# Fitting an antibody Fv to a cyanobacterial DUF4351 protein

An arginine on a helix near the C-terminus marks this site, offering both a positive charge and an aliphatic stem beside a patch of leucines. It belongs to a DUF4351 domain-containing protein from Cyanophyceae, of which the sequence here may be a single domain. All structures and outcomes below are computed predictions, untested by experiment.

Target: MRLTPLYQQDKEQVRQEGRQEGRQEGIKQGERLVVENLLQVRFGSLDNELQAIIEQILALPPAEFTPLLMQLSREELIARFSRNRDK

Starting Fv: VH: EVQLVQSGAEVKKPGESLKISCKGSGYGSLWADVGWVRQMPGKGLEWMGLIDILFNETEYSPSFQGQVTISADKSITTAYLQWSSLKASDTAMYYCARDSLLHHLVLKSWGQGTLVTVSS VL: DIVMTQTPLSSPVTLGQPASISCRSSQSLLNSKGKNDLSWLQQRPGQPPRLLIYEASNRASGVPDRFSGSGAGTDFTLKISRVEAEDVGVYYCMQNHRNPSTFGGGTKVEIK

The two are predicted to dock like this:
């Protein structure tokens, strides 16, 4: 009897976490699409070097990555966001 | 191009805490990596560590790991160097330096230095 | 740690004459892009350090062409073709190849 209410509470918590996680994933996928398209518009292609930095760009909130995407050159973006890959 | 302005000189006693600052301005300040360099009186330069302000990630020289804390507040483009308990051997000039955006740890810009004096 | 060894420790020079400073690293500084991760810094008396040379041979902006860097791998040289009074100070090599970055011990250039 007492385990049933606790079990139901745990199930609802998992459902709420799943809904929030799905919303955050959808937001990140939308951000990815915009970032990919912006890079393609700015630089004419989305080659392997630019694709390789997208995850690092998306690790920042849009308020932080948007100025960089608008202001930095192709070479500057690659240099800034690929540093942890040059181990 | 980028100016680094450090907080003023400090005179402290052993055991006291201290936090000194390095504020960046100009192009690149938002995404700059900031390094810290110690120069003891009459001695050479020693690398202490760096912070990637954008990702808030620090990397310490092993000699300084656990001896100081490097941190930043990216909303004001400022890096910090902090001691919880100063020693007389911490008496030195401390410089911050910003790397080149295109060339990691090519220290293109330097702060004016903060003299820290720790004496009884 | 990569050990950086500078020679000489002191280089007294007559005005207008050349100076040459050597820096040796305990490991190769050649990176995967074919560049040497070696910088030269100048510290004039009472001033912060200043970048002179990066990637072993590239002059930083505003650095006079009398300064030149050369070398590769483990052996590097900074040359001043004609020493001027303003060149008095301590010169350091620095590697940015491996953590922790390390400096040479410094070479004091002075007018005799």

Numbering is sequential along each chain, and antibody residues are labelled heavy or light. The arginine, target Arg80, initially forms a salt bridge with heavy Asp52, while heavy Leu54, Phe55 and Leu101 lie against it. Nearby, target Arg83 pairs with heavy Asp33 and Asp99. Each mutant is built on and compared with the reference, meaning the best design so far.

## Heavy p.Asp52Ser

Heavy Asp52, in CDR-H2, is the charged partner of target Arg80. Serine is predicted to impair binding, and the complex cannot be modelled reliably. A short, neutral hydroxyl is probably a poor substitute for a carboxylate next to arginine.

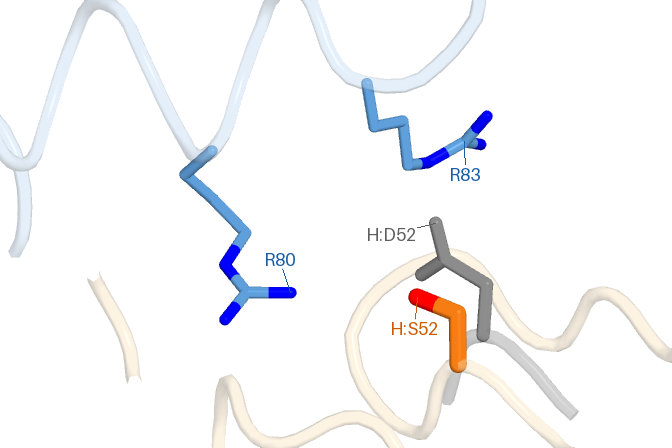
Heavy p.Asp52Ser, with the old side chain in gray, the new one in orange, and target Arg80 and Arg83 in blue. Only one of the repeated predictions is pictured each time, with dashes for its possible hydrogen bonds; the text follows the consensus of the predictions, so the two can differ.

## Heavy p.Leu101Ile

In CDR-H3, heavy Leu101 rests against target Leu72, Glu76 and Arg80, and its backbone hydrogen-bonds to Arg83. With isoleucine, predicted binding is essentially unchanged, so leucine stays. Isoleucine keeps only the Glu76 contact and the backbone bond, but its similar size and hydrophobicity apparently suffice.

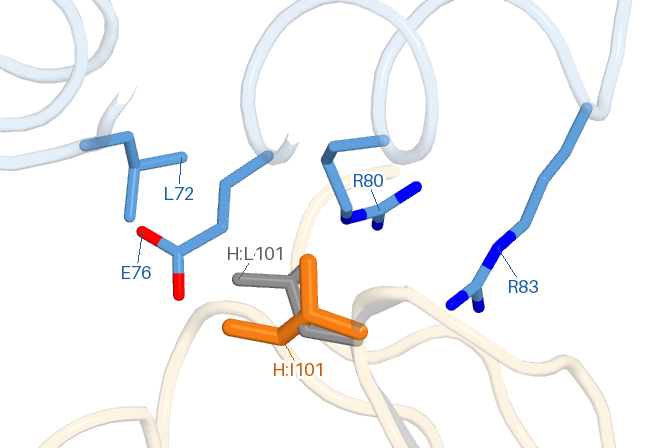
Heavy p.Leu101Ile beside target Leu72, Glu76, Arg80 and Arg83.

## Heavy p.Phe55Tyr + p.Leu101Tyr + p.Leu102Val

Heavy Phe55 in CDR-H2 touches target Leu60, Arg80 and Phe81. In CDR-H3, heavy Leu101 covers target Leu72, Glu76 and Arg80, and heavy Leu102 meets target Glu75 and Glu76. Predicted binding is reduced, with no dependable arrangement of the complex. The tyrosines may bring too much bulk and polarity, although this mutant cannot separate the three mutations.

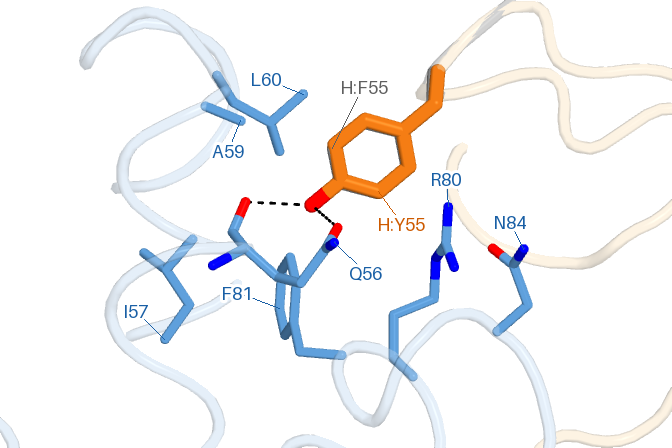
Heavy p.Phe55Tyr among target residues including Leu60, Arg80 and Phe81.

## Heavy p.Leu54Ile + p.Asp99Gly + p.Leu101Ile

Heavy Leu54 in CDR-H2 contacts target Leu60, Leu68 and Arg80. In CDR-H3, heavy Asp99 pairs with target Arg83, which also bonds to the heavy Leu101 backbone. Predicted binding is about the same, and the mutations are not kept.

Both of those Arg83 links disappear, heavy Ile54 misses target Leu68, and heavy Trp31 loses target Leu68, Leu72 and Arg80. Heavy Asp52 gains a hydrogen bond to target Asn84, but the contacts do not explain why the losses cost so little.

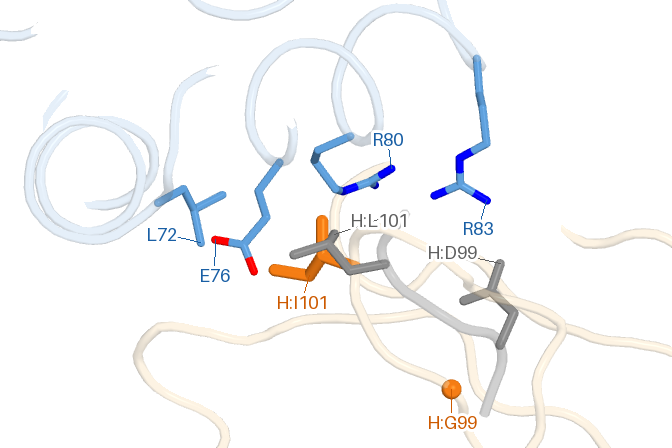
Heavy p.Asp99Gly + p.Leu101Ile with target Leu72, Glu76, Arg80 and Arg83.

## Heavy p.Leu105Gly

Heavy Leu105 lies in CDR-H3 without consistently touching the target. Removing its side chain is predicted to improve binding, and this mutant becomes the reference. Glycine makes no lasting contact either, and the backbone bonds from heavy Ser100 and Leu101 to target Arg83 are lost. Contacts therefore cannot account for the gain. Glycine's backbone freedom may let the loop settle more comfortably.

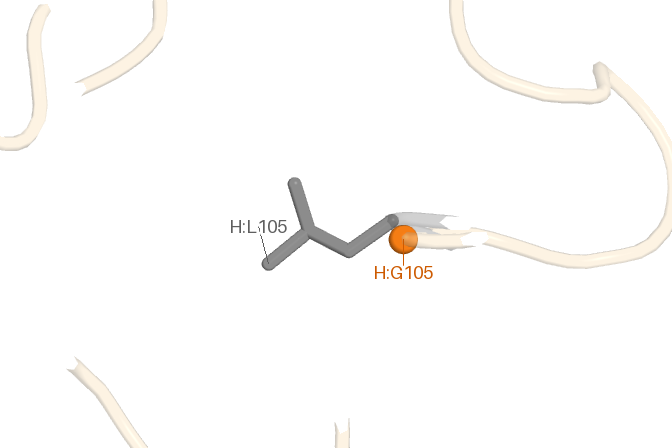
Heavy p.Leu105Gly, with no target residue near enough to draw.

## Light p.Asn96Val

Light Asn96, in CDR-L3, has no stable partner on the target. Predicted binding is reduced with valine, which also finds none. The cause may be indirect, since a branched hydrophobic side chain cannot make an amide's hydrogen bonds within the antibody.

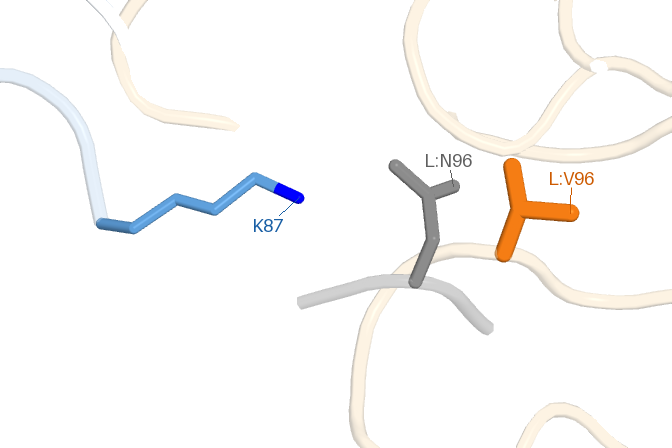
Light p.Asn96Val near target Lys87.

## Heavy p.Leu102Asn + light p.Asn31Lys + light p.Asn96Asp

Heavy Leu102 lies along target Glu75 and Glu76, whereas light Asn31 (CDR-L1) and Asn96 make no regular contact. The combination is predicted to impair binding severely, leaving the Fv's placement uncertain. Losing hydrophobic cover over the glutamate stems could matter, as could either new charge.

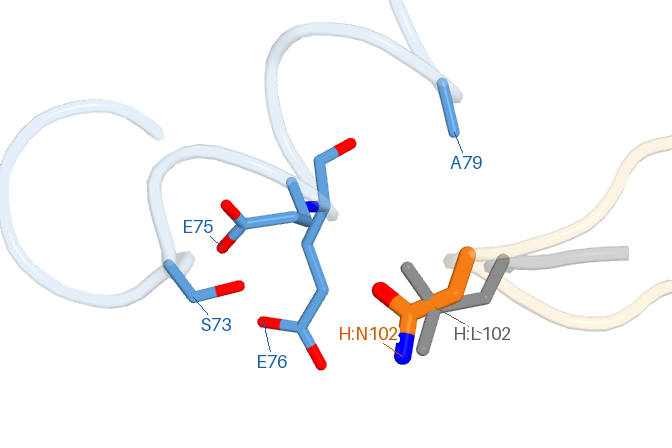
Heavy p.Leu102Asn with target Ser73, Glu75, Glu76 and Ala79.

## Heavy p.Trp31Gln

In the reference, heavy Trp31 of CDR-H1 spans target Pro67, Leu68, Gln71 and Leu72, with a backbone hydrogen bond to Arg80. Glutamine is predicted to impair binding. It retains that bond and the leucine contacts but misses Pro67 and Gln71, suggesting that this patch rewards the breadth of an indole ring.

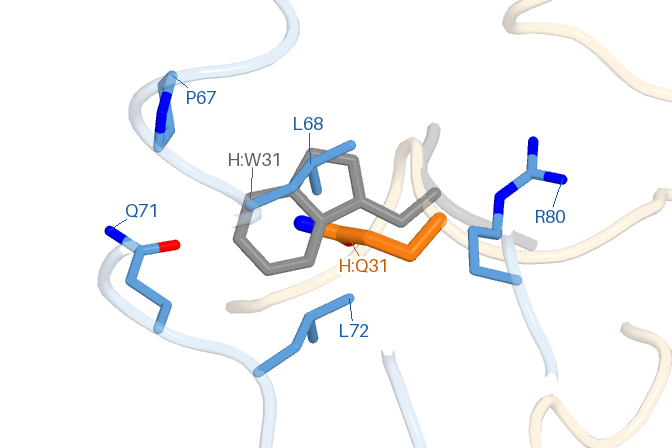
Heavy p.Trp31Gln against target Pro67, Leu68, Gln71, Leu72 and Arg80.

## Heavy p.Leu101Tyr

Here tyrosine alone replaces heavy Leu101, which sits against target Leu72, Glu76 and Arg80. Predicted binding is greatly reduced, and no trustworthy complex emerges. A space that accepts leucine or isoleucine is probably too tight for a long, rigid phenol.

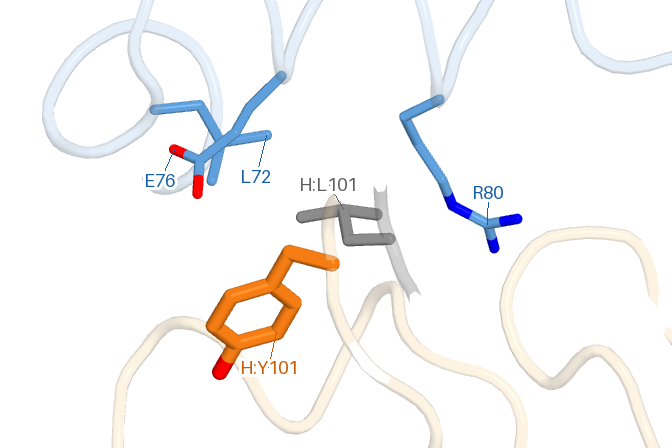
Heavy p.Leu101Tyr beside target Leu72, Glu76 and Arg80.

## Light p.Asn99Val

Light Asn99 is another CDR-L3 residue with no persistent target contact. Valine leaves predicted binding about the same and is not carried forward. It does not engage the target either, which fits the neutral result.

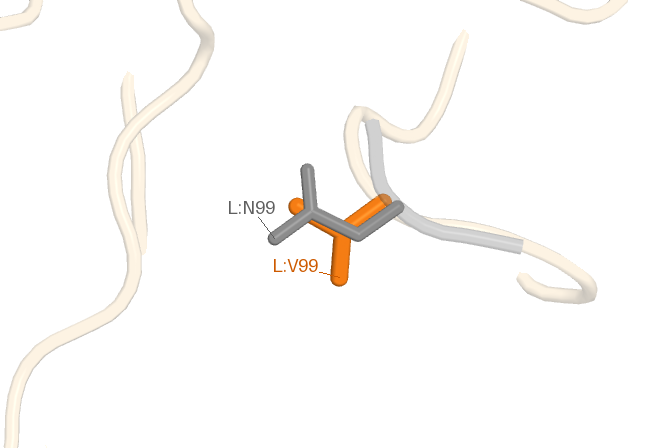
Light p.Asn99Val, with no target residue within drawing range.

## Heavy p.Phe55Met + heavy p.Leu102Tyr + light p.Asn31Arg

Heavy Phe55 now touches target Leu60 and Phe81, heavy Leu102 touches target Glu75 and Glu76, and light Asn31 has no regular partner. Together the mutations are predicted to impair binding strongly, and the new contacts cannot be assigned. Methionine gives up a flat ring, tyrosine adds bulk and arginine adds charge, any of which might contribute.

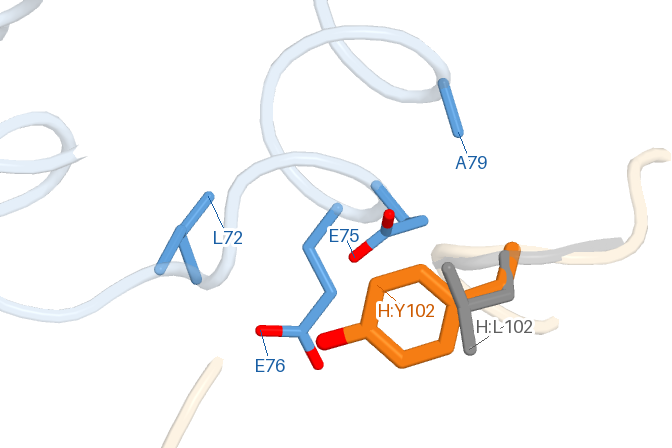
Heavy p.Leu102Tyr laid onto the reference's pose, with target Leu72, Glu75, Glu76 and Ala79.

## Heavy p.Asp99Glu + heavy p.Leu101Ile + light p.Ser101Tyr

In this reference, neither heavy Asp99 nor light Ser101 (CDR-L3) holds a contact, while heavy Leu101 meets target Leu72, Glu76 and Arg80. Predicted binding is improved, and all three mutations enter the reference.

Heavy Ile101 keeps target Leu72 and Glu76, and the other two new residues show no consistent contact, so the gain has no clear explanation. Isoleucine alone is neutral in the starting design, which hints that the longer side chains contribute, but neither is isolated.

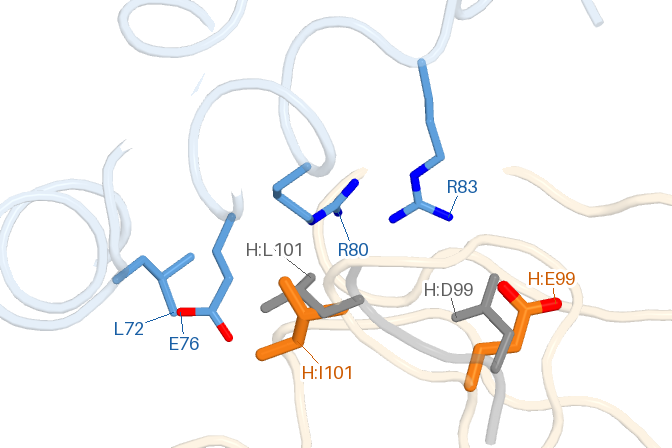
Heavy p.Asp99Glu + p.Leu101Ile with target Leu72, Glu76, Arg80 and Arg83.

## Heavy p.Phe55Met + p.Ile101Arg + p.Leu102Tyr

Heavy Phe55 contacts target Leu60, Arg80 and Phe81, while heavy Ile101 and Leu102 together cover target Leu72, Glu75 and Glu76. Predicted binding is sharply reduced, with no well-defined complex. Arginine might seem a natural partner for the glutamates, but the residues it and tyrosine replace make nonpolar contacts there. Crowding is plausible, though no single mutation can be blamed.

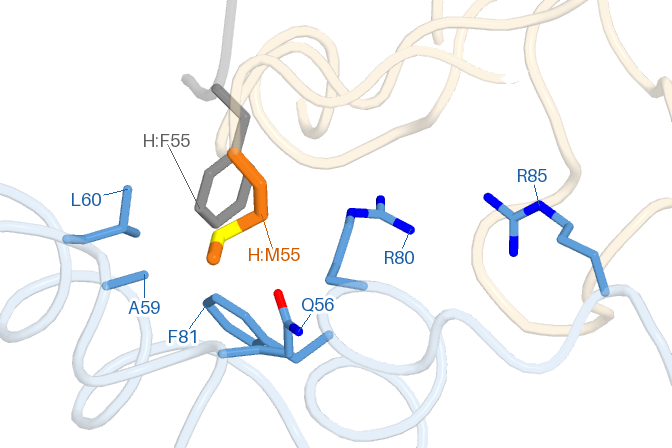
Heavy p.Phe55Met among target residues including Leu60, Arg80, Phe81 and Arg85.

## Heavy p.Ile101Tyr

Heavy Ile101 nestles against target Leu72 and Glu76. Tyrosine is predicted to impair binding severely, and the Fv has no reliable placement. The same result in two backgrounds strengthens the inference that this position needs a compact side chain.

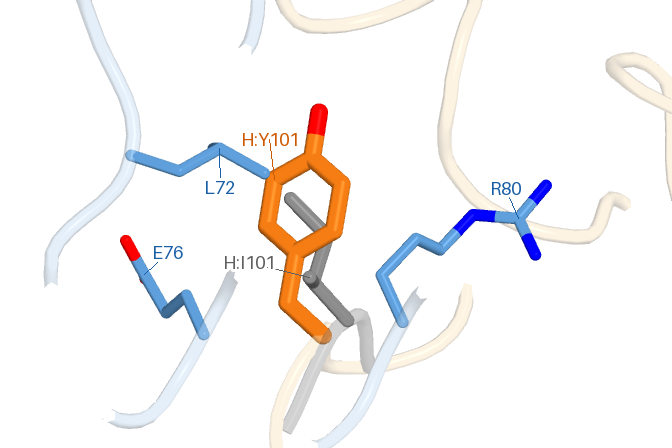
Heavy p.Ile101Tyr beside target Leu72, Glu76 and Arg80.

## Light p.Asn99Leu

Light Asn99, still without a stable target contact, changes to leucine. This is predicted to improve binding, and the mutant becomes the reference. Leucine only grazes target Arg85, but heavy Leu50 now meets that arginine too. Target Arg80 also gains a salt bridge from heavy Asp33 and contact with heavy Leu54.

Valine's neutral result, albeit in an earlier background, suggests that hydrophobicity alone is insufficient. Leucine's extra reach may help the target's tail settle against the antibody.

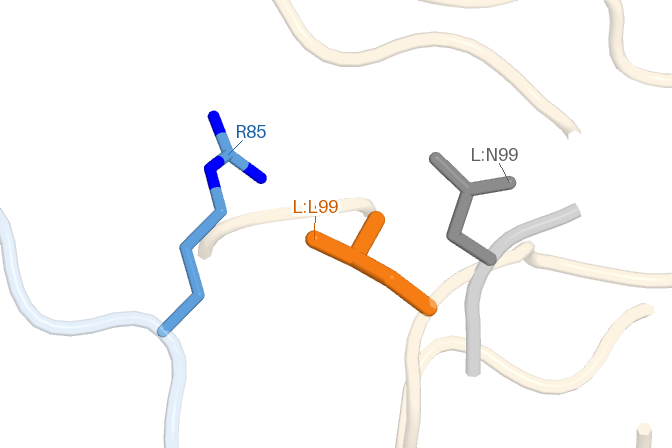
Light p.Asn99Leu near target Arg85.

## Heavy p.Phe55Ala

The heavy Phe55 ring now lies among target Leu60, Phe81 and Arg83. Trimming it to a methyl group is predicted to impair binding. Alanine merely brushes target Arg80, which loses its links to heavy Asp33 and Leu54. The ring probably both fills a hydrophobic patch and supports neighbouring contacts.

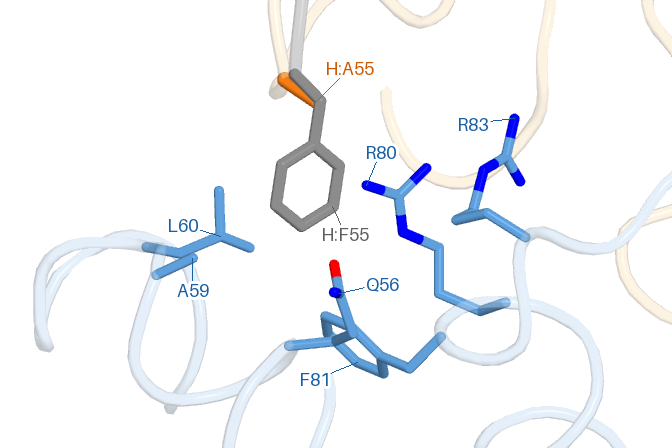
Heavy p.Phe55Ala with target residues including Leu60, Arg80, Phe81 and Arg83.

## Heavy p.Lys108Glu

This mutation reverses the charge of heavy Lys108, a CDR-H3 residue with no sustained target contact. Predicted binding is effectively unchanged, so lysine stays. Glutamate also remains unpaired, although heavy Tyr27 gains a hydrogen bond to target Gln71. The position is probably too distant for its charge to matter much.

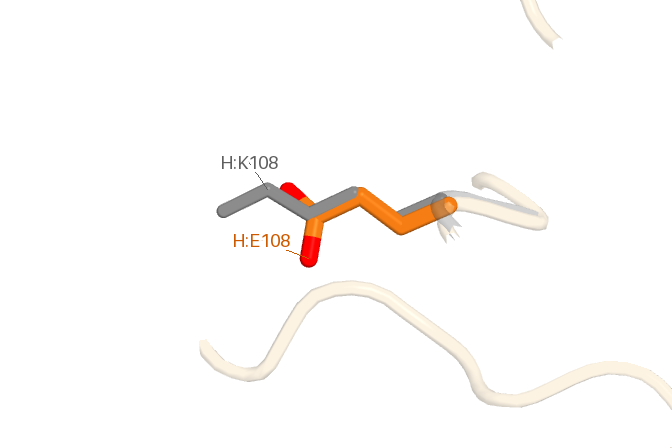
Heavy p.Lys108Glu, with no target residue close enough to show.

## Heavy p.Phe55Trp

A larger aromatic replaces heavy Phe55 against target Leu60, Phe81 and Arg83. Predicted binding is greatly reduced. Tryptophan touches the same residues, and heavy Trp31 gains a backbone bond to target Arg80, but heavy Asp52 loses its salt bridge to target Arg83. The indole may disturb the adjoining charge pairs, though the contacts only partly explain so large a drop.

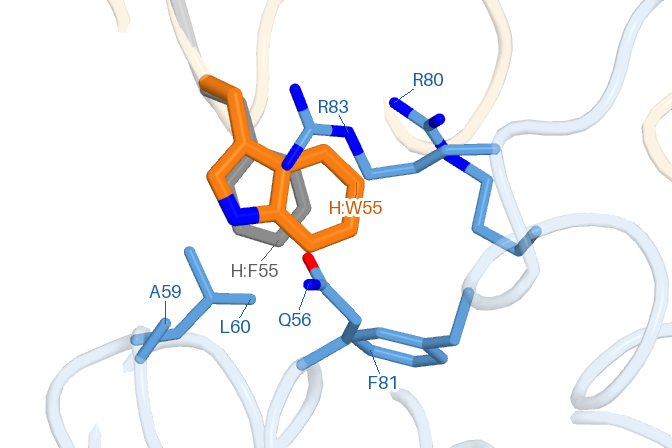
Heavy p.Phe55Trp with target residues including Leu60, Arg80, Phe81 and Arg83.

## The resulting design and what the target favors

The best design carries heavy p.Asp99Glu + p.Leu101Ile + p.Leu105Gly and light p.Asn99Leu + p.Ser101Tyr. Its predicted binding is greatly improved over the start, with moderate confidence in the modelled interface.

Final Fv: VH: EVQLVQSGAEVKKPGESLKISCKGSGYGSLWADVGWVRQMPGKGLEWMGLIDILFNETEYSPSFQGQVTISADKSITTAYLQWSSLKASDTAMYYCARESILHHGVLKSWGQGTLVTVSS VL: DIVMTQTPLSSPVTLGQPASISCRSSQSLLNSKGKNDLSWLQQRPGQPPRLLIYEASNRASGVPDRFSGSGAGTDFTLKISRVEAEDVGVYYCMQNHRLPYTFGGGTKVEIK

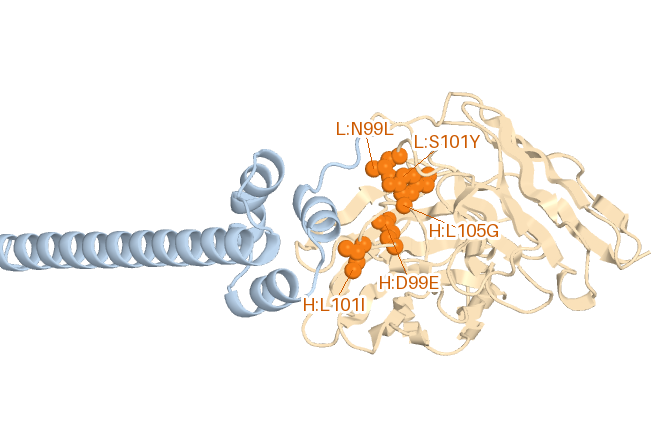
The whole final complex, with the target in pale blue, the Fv in pale orange, and side chains that differ from the start as orange spheres.

The predictions favor acidic side chains facing the target's arginines. In the final model, target Arg80 pairs with heavy Asp33 and Asp52, target Arg83 with heavy Asp52 and Glu57, and target Arg85 with heavy Asp33 and Glu99. Of these acids, only Asp52 is tested alone. Light Tyr101 hydrogen-bonds to target Arg85, the light loops gather around target Lys87, and heavy framework Lys74 pairs with target Glu64.

They also favor closely sized hydrophobic residues: a broad tryptophan at heavy 31, phenylalanine at heavy 55, and leucine or isoleucine at heavy 101. Leucine is the cautious choice at heavy 102, where replacements appear only in combinations. Around this core, glycine at heavy 105 and leucine at light 99 help, probably indirectly.

The changes to avoid, by these predictions, are removing the charge at heavy 52, trading the heavy 31 ring for glutamine, going much smaller or larger at heavy 55, putting tyrosine at heavy 101, and replacing light Asn96 with valine.